The starting design is a 77-residue minibinder whose two helices lie against a largely helical stretch near the C-terminus of HopX1, a type III effector from Pseudomonas savastanoi. All structures and binding changes described here are a computational model's predictions, not observations.

Target sequence: MPGYLLLRRLDRRPLDEDSIKALVPADEALREARRALPFGRGNIDVDAQRTHLQSGARAVAAKRLRKDAERAGHEPMPENDEMNWHVLVAMSGQVFGAGNCGEHARIASFAYGALAQESGRSPREKIHLAEQPGKDHVWAETDNSSAGSSPIVMDPWSNGAAILAEDSRFAKDRSAVERTYSFTLAMAAEAGKVARETAENVLTHTTSRLQKRLADQLPNVSPLEGGRYQPEKSVLDEAFARRVSDKLNSDDPRRALQMEIEAVGVAMSLGAEGVKTVARQAPKVVRQARSVASSKGMPPRR

Starting binder sequence: MRRRRRRDDEEEEEEMKKLLRRMERELNRRVKEFKKRLSKGPDSSDKEDMLEELEELIELKSKLKRLQKRFEEIYGE

Predicted complex (target, then binder):
């Protein structure tokens, strides 16, 4: 989150205090989704390289596990039929520790349900799974409690923090976005609890079957050069990323100074916990901002 | 050729100078308010955490002072 706040300040569009507060539980939910899937994304080249193709094999094994569970009539939330598939998607990803955008988005939306309520949001508020029809990508989003602000986007499959939709590569054009599924925060929190408990139970009681499922997938995983993997994408809108990238990549000592000054501004915006983090970790904040602005899959810079 | 870039540099310098002054005033204000809260001591259960937060604010203020000095070195004469 601090990196995104820095990028907004460098672009002379600092976030207001209400938006920063709203982003805190969203960014934690996004980080929980990434921690739940330590083998990463099944279709991203850097994750396949880092995990020696485990990311791909595990994502496919997760897909098969949830299909088998559905075929067997498993209903993890029998009182809420509409949630069963979403819970199976999230659960299966957590069992194998890998997934694609669908697993990431569901786990983030479920984690947000609990975290947002702990931060004071009503259990009747909504979290959504969203996409652009015709684009193969899904993320979690919710309306911002700050009046007039754009929605909050949690896209843990992309590189970056939780951000406002106005800055999102996929969510900026609101007329192109469809909210395909919606959950109350209470339902999302319960689904997350059920998914985690079910995944833990499966891991504890069926370890040899899980190892066999993974072993069966390893021979079928495409090699890195096979074209089934895409580069990591920034969460950021391309125009925003270009504007800040020019400032971040300058050799001008005035720009280096500006970045450090704005990092102090970020610390001041985050309150006591943010002051501790940014005061000690300012170089990390700048590196996070550079990483997000410079992610592969962006058009070449001028 | 006109020096359009010189004028843009002067505007940027002035904006950064204003930002630094605003940030310094705000940090000074927060440190004073924190010291007042600590001296009253009605919430002793959090006192050690509050002292740590005050120390971090003072470090942040010191960092801002060093950045102000670097600003004068880069944009000064």
């Amino acid at each position: 989150m601090p990196g995104y706040l820095l990028l907004r300040r460098l672009d002379r569009r600092p976030l207001d205090e209400d938006s920063i507060k709203a982003l805190v539980p969203a960014d934690e939910a996004l980080r929980e989704a990434r921690r739940a899937l330590p083998f990463g994304r099944g279709n991203i080249d850097v994750d396949a390289q880092r995990t020696h193709l485990q990311s791909g094999a595990r994502a496919v094994a997760a897909k098969r596990l949830r299909k088998d569970a559905e075929r067997a009539g498993h209903e993890p939330m029998p009182e809420n039929d509409e949630m069963n598939w979403h819970v199976l998607v999230a659960m299966s990803g957590q069992v194998f520790g890998a997934g694609n955008c669908g697993e990431h988005a569901r786990i983030a939306s479920f984690a947000y349900g609990a975290l947002a309520q702990e931060s004071g949001r009503s259990p009747r508020e909504k979290i959504h799974l969203a996409e652009q029809p015709g684009k193969d990508h899904v993320w979690a989003e919710t309306d911002n409690s700050s009046a007039g602000s754009s929605p909050i986007v949690m896209d843990p499959w992309s590189n970056g923090a939780a951000i406002l939709a106005e800055d999102s590569r996929f969510a900026k054009d609101r007329s192109a976005v469809e909210r395909t599924y919606s959950f109350t925060l209470a339902m999302a929190a319960e689904a997350g609890k059920v998914a985690r408990e079910t995944a833990e139970n499966v891991l504890t009681h069926t370890t040899s079957r899980l190892q066999k499922r993974l072993a069966d997938q390893l021979p079928n995983v495409s090699p890195l050069e096979g074209g089934r993997y895409q580069p990591e994408k920034s969460v950021l809108d391309e125009a925003f990323a270009r504007r800040v990238s020019d400032k971040l990549n300058s050799d001008d000592p005035r720009r280096a100074l500006q970045m450090e000054i704005e990092a102090v501004g970020v610390a001041m915006s985050l309150g006591a916990e943010g002051v501790k983090t940014v005061a000690r970790q300012a170089p990390k904040v700048v590196r996070q901002a550079r990483s997000v602005a410079s992610s592969k899959g962006m058009p070449p810079r001028r | 050729m006109r020096r359009r870039r010189r004028r843009d540099d002067e505007e940027e310098e002035e904006e950064m100078k204003k930002l630094l002054r605003r940030m310094e005033r705000e940090l000074n204000r927060r440190v004073k308010e924190f010291k007042k809260r600590l001296s009253k001591g009605p919430d002793s259960s959090d006192k050690e955490d509050m002292l740590e937060e005050l120390e971090e604010l003072i470090e942040l203020k010191s960092k801002l002072k060093r950045l102000q000095k670097r600003f004068e070195e880069i944009y000064g004469e």

Residues numbered above 250 belong to the target, as do Arg9 and Arg12; the others named belong to the binder. The target offers a hydrophobic strip of Leu257, Ile261, Val264 and Met268. The binder covers it with Met16, Leu19, Leu20, Met23 and Leu27 from its first helix and Leu60, Leu67, Phe71 and Ile74 from its second. Around the strip, Asp9, Glu12 and Glu15 form salt bridges with the target's Arg254, Arg255 and Arg12, respectively. Glu52 pairs with Lys276, Glu56 with Arg280, and Lys63 and Arg70 with Glu260. Each variant is made from, and compared with, the best design so far, called the template.

The variant M23Y + E56D is a better predicted binder than the starting design. Met23 rests against Ile261, Val264 and Met268. Tyrosine keeps Ile261 and Val264, reaches Gly265 and hydrogen-bonds to the target's Arg9. Glycine leaves room on a helix surface, which plausibly suits a flat ring. Asp56, though shorter than glutamate, retains the Lys276 contact and the Arg280 salt bridge. The tyrosine's new contacts suggest a reason for the gain, but the mutations are not tested separately. Both enter the template.

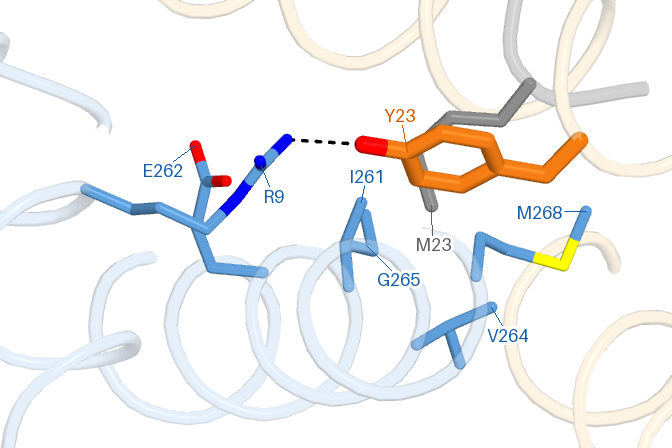
M23Y near the target's Arg9, Ile261, Val264 and Gly265, with the old side chain gray, the new one orange and target residues blue. Throughout, dashed lines are the polar contacts of just the one model drawn; the text follows the consensus of the predictions, so the two can differ.

E12Q + L27V scores below the template. On the first helix, Glu12 gives up its salt bridge with Arg255, and the neutral glutamine hydrogen-bonds to Gln258 instead. Val27 still touches Met268, but is smaller than leucine and less suited to a helix. Either change could account for the decline.

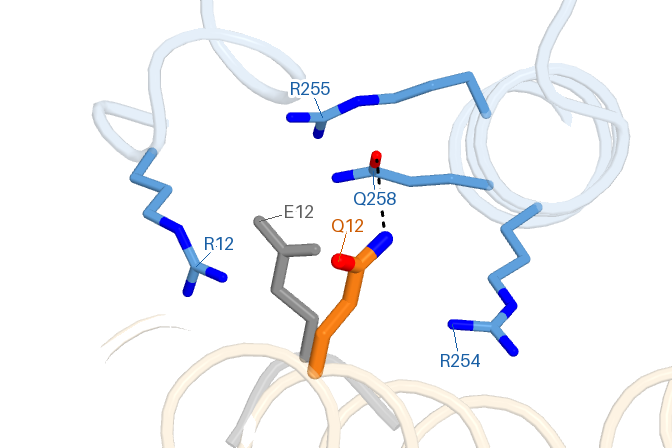
E12Q beside the target's Arg12, Arg254, Arg255 and Gln258.

M1R + E15N + R70G is strongly disfavored by the calculation. Position 1 has no lasting contact with the target in either form. Asn15 loses the salt bridge to the target's Arg12, while Gly70 loses the one to Glu260 and scarcely reaches Leu257. The missing charge pairs probably matter, and glycine may also loosen the second helix.

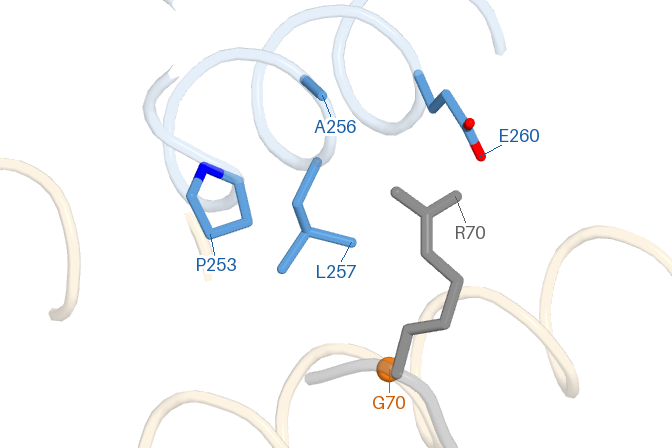
R70G with the target's Pro253, Ala256, Leu257 and Glu260.

With L19K + D49K + L51I, the design is more likely to bind, by the model. Leu19 touches only Ile261; lysine preserves that contact and adds a salt bridge to Glu262. Its hydrocarbon stem and charged tip seem well matched to the border between nonpolar and acidic surface. Positions 49 and 51, on the second helix, make no persistent target contact before or after, though they could contribute indirectly. All three mutations are carried forward.

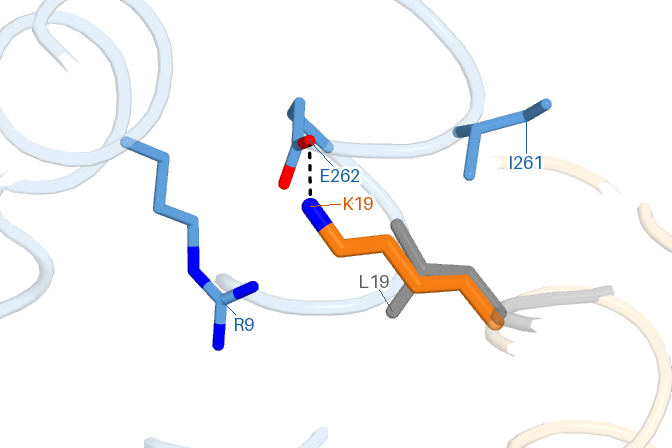
L19K next to the target's Arg9, Ile261 and Glu262.

Y23I + D56H + F71H scores far below this updated template. There, Tyr23 spans Ile261, Val264, Gly265 and Met268 and bonds to the target's Arg9, whereas isoleucine reaches only Val264. His56 stays against Lys276 and Arg280 without a salt bridge, and His71 offers Leu257 a more polar ring. Poorer coverage of the strip is one likely cause.

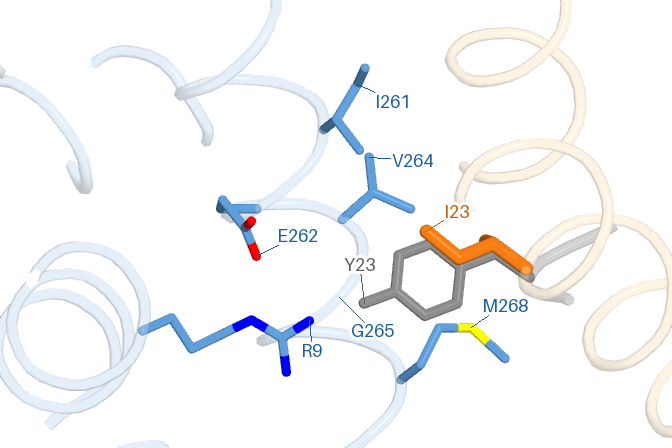
Y23I among the target's Arg9, Ile261, Val264, Gly265 and Met268.

The calculation disfavors D9Q + K19R + L20I. Gln9 reduces the salt bridge with Arg254 to a hydrogen bond. Arg19 keeps the pairing with Glu262 but leaves Ile261, which Ile20 continues to touch. Positive charge may therefore be only part of what lysine supplies at position 19, although the accompanying mutations leave this uncertain.

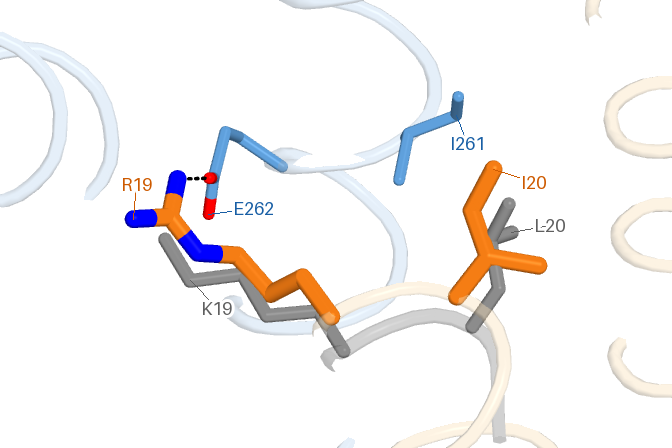
K19R and L20I beside the target's Ile261 and Glu262.

L20N + F71Y gives a much poorer predicted binder. Leu20 sits against Ile261, which the polar asparagine only grazes, and its neighbors Lys19 and Tyr23 lose contact with Ile261 and Val264, respectively. Tyr71 meets Leu257 as phenylalanine does, but Leu67 no longer reaches that residue. The pattern suggests looser packing along the strip.

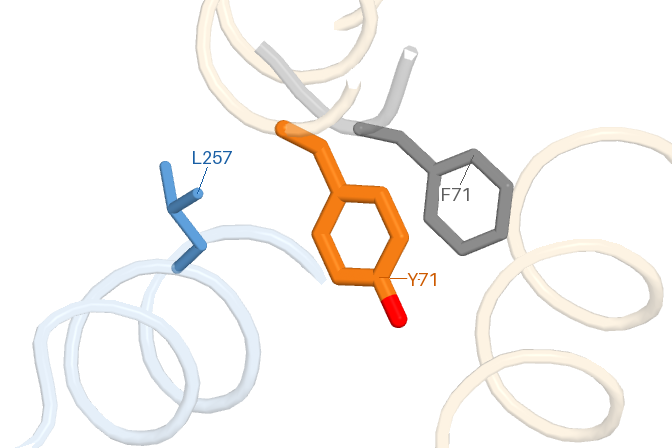
F71Y against the target's Leu257.

By the model, E52Y + E53I is less likely to bind. In the template, Glu52 only brushes Lys276 and Arg280, and tyrosine finds no stable contact there. Ile53 touches Ala272 just as glutamate does. The contacts explain little here, though removing negative charge near a basic patch may weaken longer-range attraction.

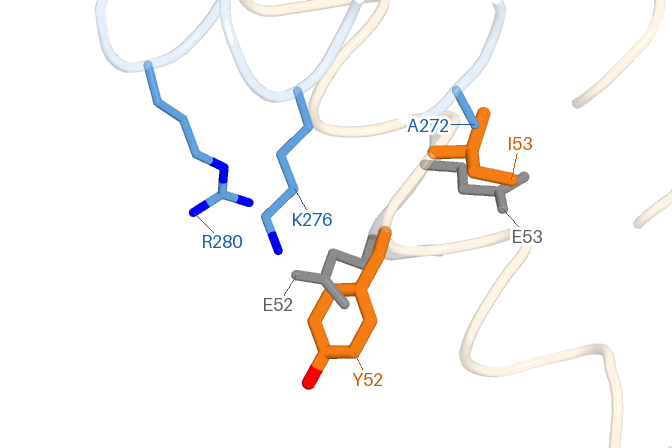
E52Y and E53I near the target's Ala272, Lys276 and Arg280.

L60N + F71R falls far below the template in the calculation. Leu60 lies against Val275 and Val278; asparagine shifts to Thr277 and Val278, hydrogen-bonding to the latter's backbone. Arg71 remains on Leu257 but brings a charge to nonpolar surface. The new bond apparently cannot repay the loss of hydrophobic side chains on the second helix.

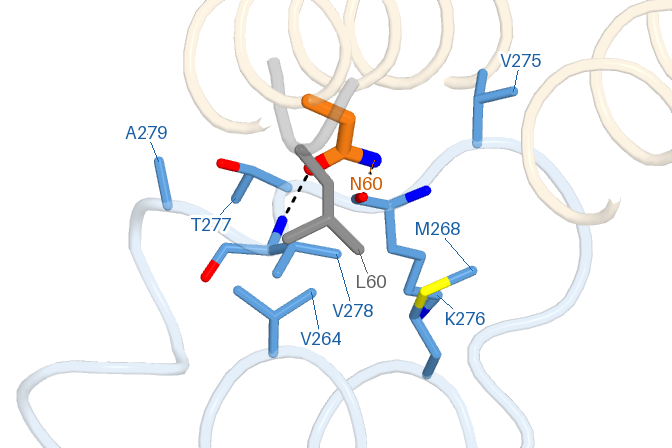
L60N with the target's Val275, Thr277 and Val278.

L20F + E53D + E59W is a poorer predicted binder. Phe20 and Asp53 keep their predecessors' partners, Ile261 and Ala272, and Trp59 adds Arg280 to the existing Ala279 contact. Nearby, however, Leu57 parts from Val275, and Leu60 and Lys63 from Val278. The bulkier rings may alter how the helices settle on the target.

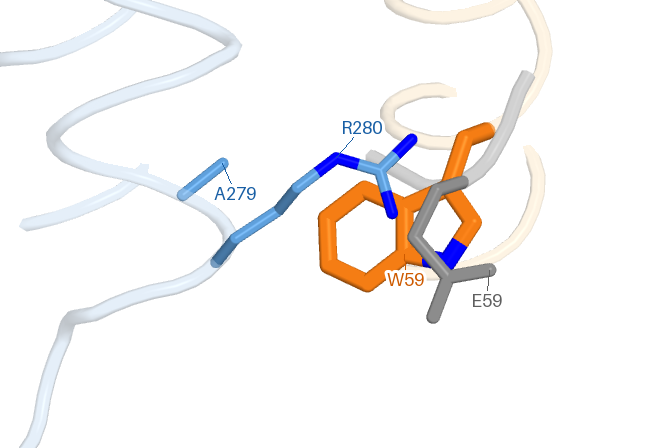
E59W alongside the target's Ala279 and Arg280.

The model makes R30K + L67M + R70E much less likely to bind. Arg30 leans on Met268 and hydrogen-bonds to its backbone, whereas lysine hardly reaches it. Met67 keeps the leucine's contacts and adds Val264. Glu70 loses Leu257 and puts a negative charge beside Glu260, formerly a salt-bridge partner. That repulsion and the lost backbone bond are the likeliest costs.

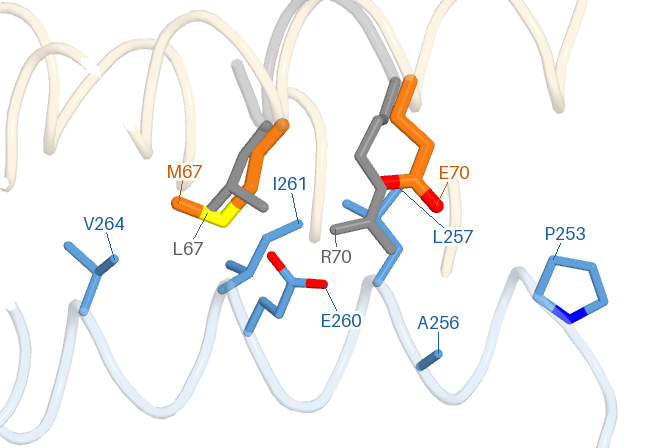
L67M and R70E facing the target's Leu257, Glu260, Ile261 and Val264.

Y23H + D56N scores below the template. His23 retains Val264 and Met268 and bonds to the backbone of Ile261, but misses Gly265 and the target's Arg9. Asn56, similar in shape to aspartate but uncharged, holds Arg280 by a hydrogen bond instead of a salt bridge. Each appears to be only a partial substitute.

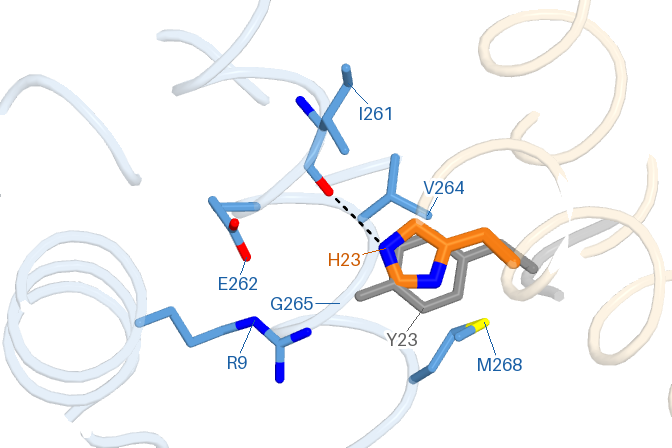
Y23H near the target's Arg9, Ile261, Val264 and Met268.

For R30H + D56Q, the result is a far poorer predicted binder. His30 loses the arginine's hold on Met268, backbone bond included. Gln56 still touches Lys276 but no longer pairs with Arg280. Contacts with Ala272 and Val278 also disappear, suggesting that both helices are less well secured at this end of the site.

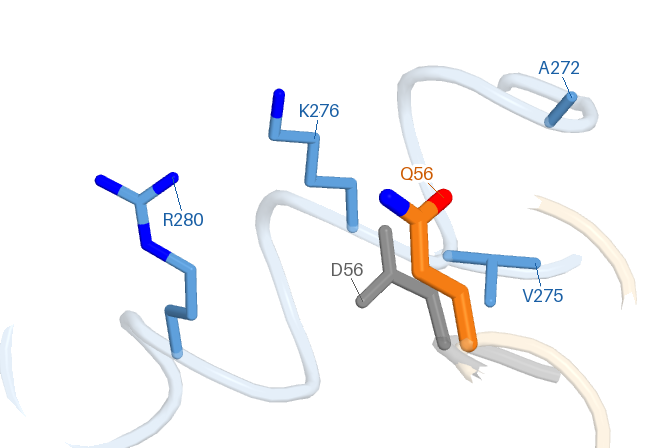
D56Q with the target's Ala272, Val275, Lys276 and Arg280.

The calculation strongly disfavors L20I + Y23N + L60F. Ile20 stays on Ile261, but the small Asn23 keeps only Val264 and Met268 of the tyrosine's partners. Phe60 contacts those same residues, leaving the leucine's place at Val275 and Val278. The ring on the second helix seemingly cannot replace the one removed from the first.

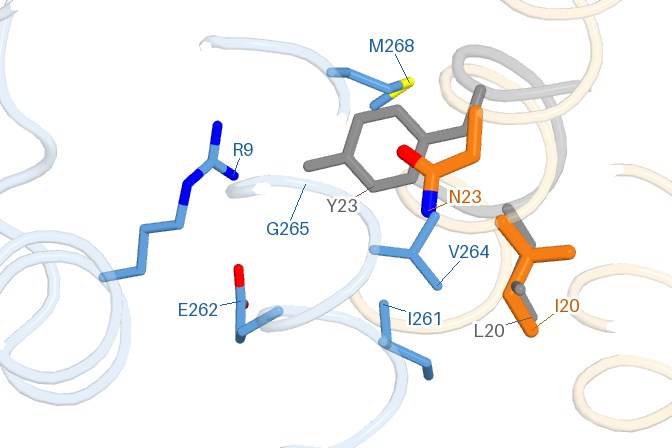
Y23N and L20I around the target's Ile261, Val264, Gly265 and Met268.

E53D + D56R + F71Q is less likely to bind, according to the model. Asp53 and Gln71 maintain the contacts with Ala272 and Leu257, although glutamine is a more polar partner for leucine. Arg56 lies along Val275 and Lys276 but sets a positive charge near Arg280, plausibly turning the aspartate's attraction into repulsion.

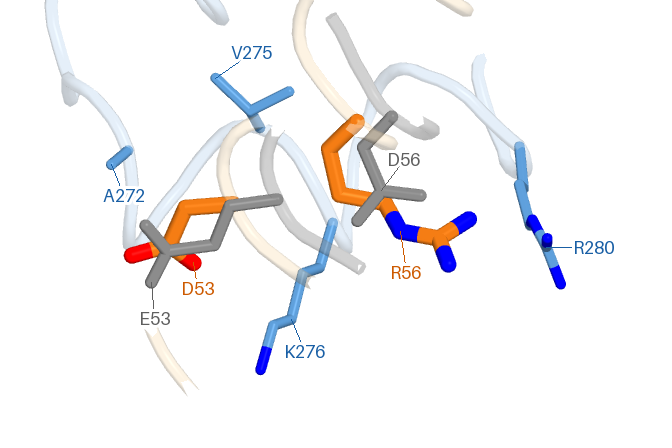
D56R and E53D beside the target's Ala272, Val275, Lys276 and Arg280.

Y23F + K63E + R70Q is disfavored by the calculation. Phe23 preserves the tyrosine's nonpolar contacts but has no hydroxyl for the target's Arg9. Glu63 gives up the lysine's contact with Val278 and sits near the like-charged Glu260, while Gln70 loses the salt bridge to that residue and only skims Leu257. The hydroxyl's worth cannot be separated from these charge changes.

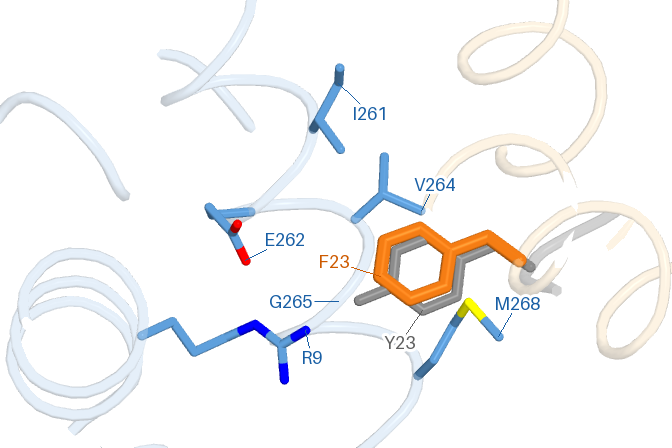
Y23F with the target's Arg9, Ile261, Val264, Gly265 and Met268.

E26Y + D56W + Y75W scores far below the template. Tyr26 and Trp75 keep the existing contacts with Met268 and Arg254. Trp56 spreads over Val275, Lys276 and Arg280 but forfeits the salt bridge. Arg30 also loses its hold on Met268, perhaps crowded by Tyr26 one helical turn away. Added aromatic surface does not appear to offset these losses.

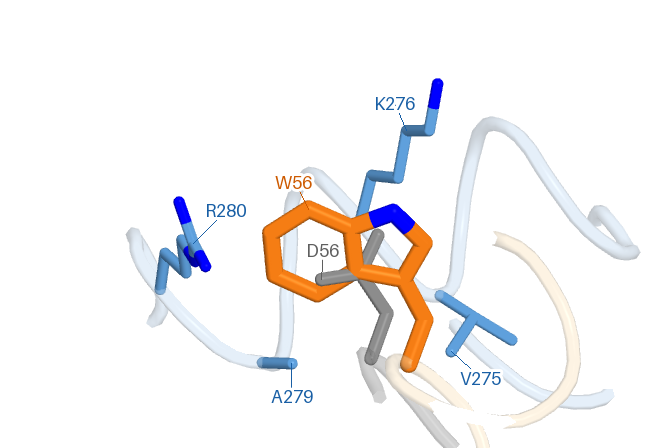
D56W against the target's Val275, Lys276, Ala279 and Arg280.

The best design overall carries L19K + M23Y + D49K + L51I + E56D. It is a far better predicted binder than the starting design, and its interface is modelled with confidence.

Final binder sequence: MRRRRRRDDEEEEEEMKKKLRRYERELNRRVKEFKKRLSKGPDSSDKEKMIEELEDLIELKSKLKRLQKRFEEIYGE

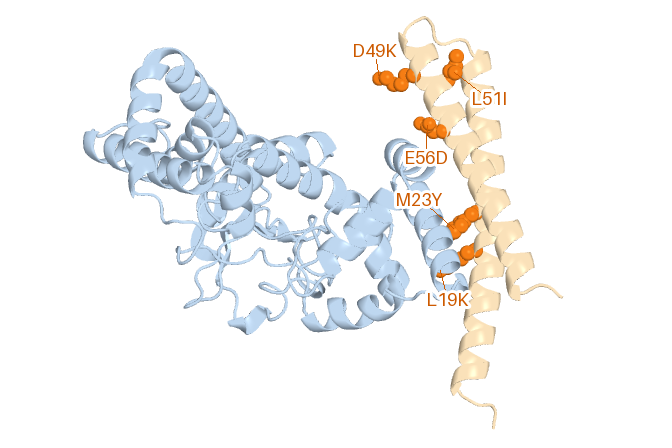
The final complex, with the target pale blue, the binder pale orange and the side chains that differ from the start shown as orange spheres.

The predictions favor a binder that covers the target's strip from Leu257 to Met268 and complements the charges around it. Because every variant combines mutations, the preferences at single positions are inferences. At the center, the favored design has tyrosine at binder position 23, its ring over Gly265 and its hydroxyl available to the target's Arg9. Nonpolar Met16, Leu20, Leu27, Leu67, Phe71 and Ile74 cover the rest of the strip, while Leu57 meets Val275 and Leu60 meets Val275 and Val278.

At the rim, the predictions favor lysine at 19 to span Ile261 and Glu262, arginine at 30 for the Met268 backbone, and arginine at 70 for Glu260. Acidic side chains suit positions 9, 12, 15 and 56, opposite the target's Arg254, Arg255, Arg12 and Arg280. Disfavored variants neutralize or reverse these charges, put smaller residues at 23, introduce polar groups at 20, 60 or 71, or add bulky rings at rim positions such as 26, 56 and 59.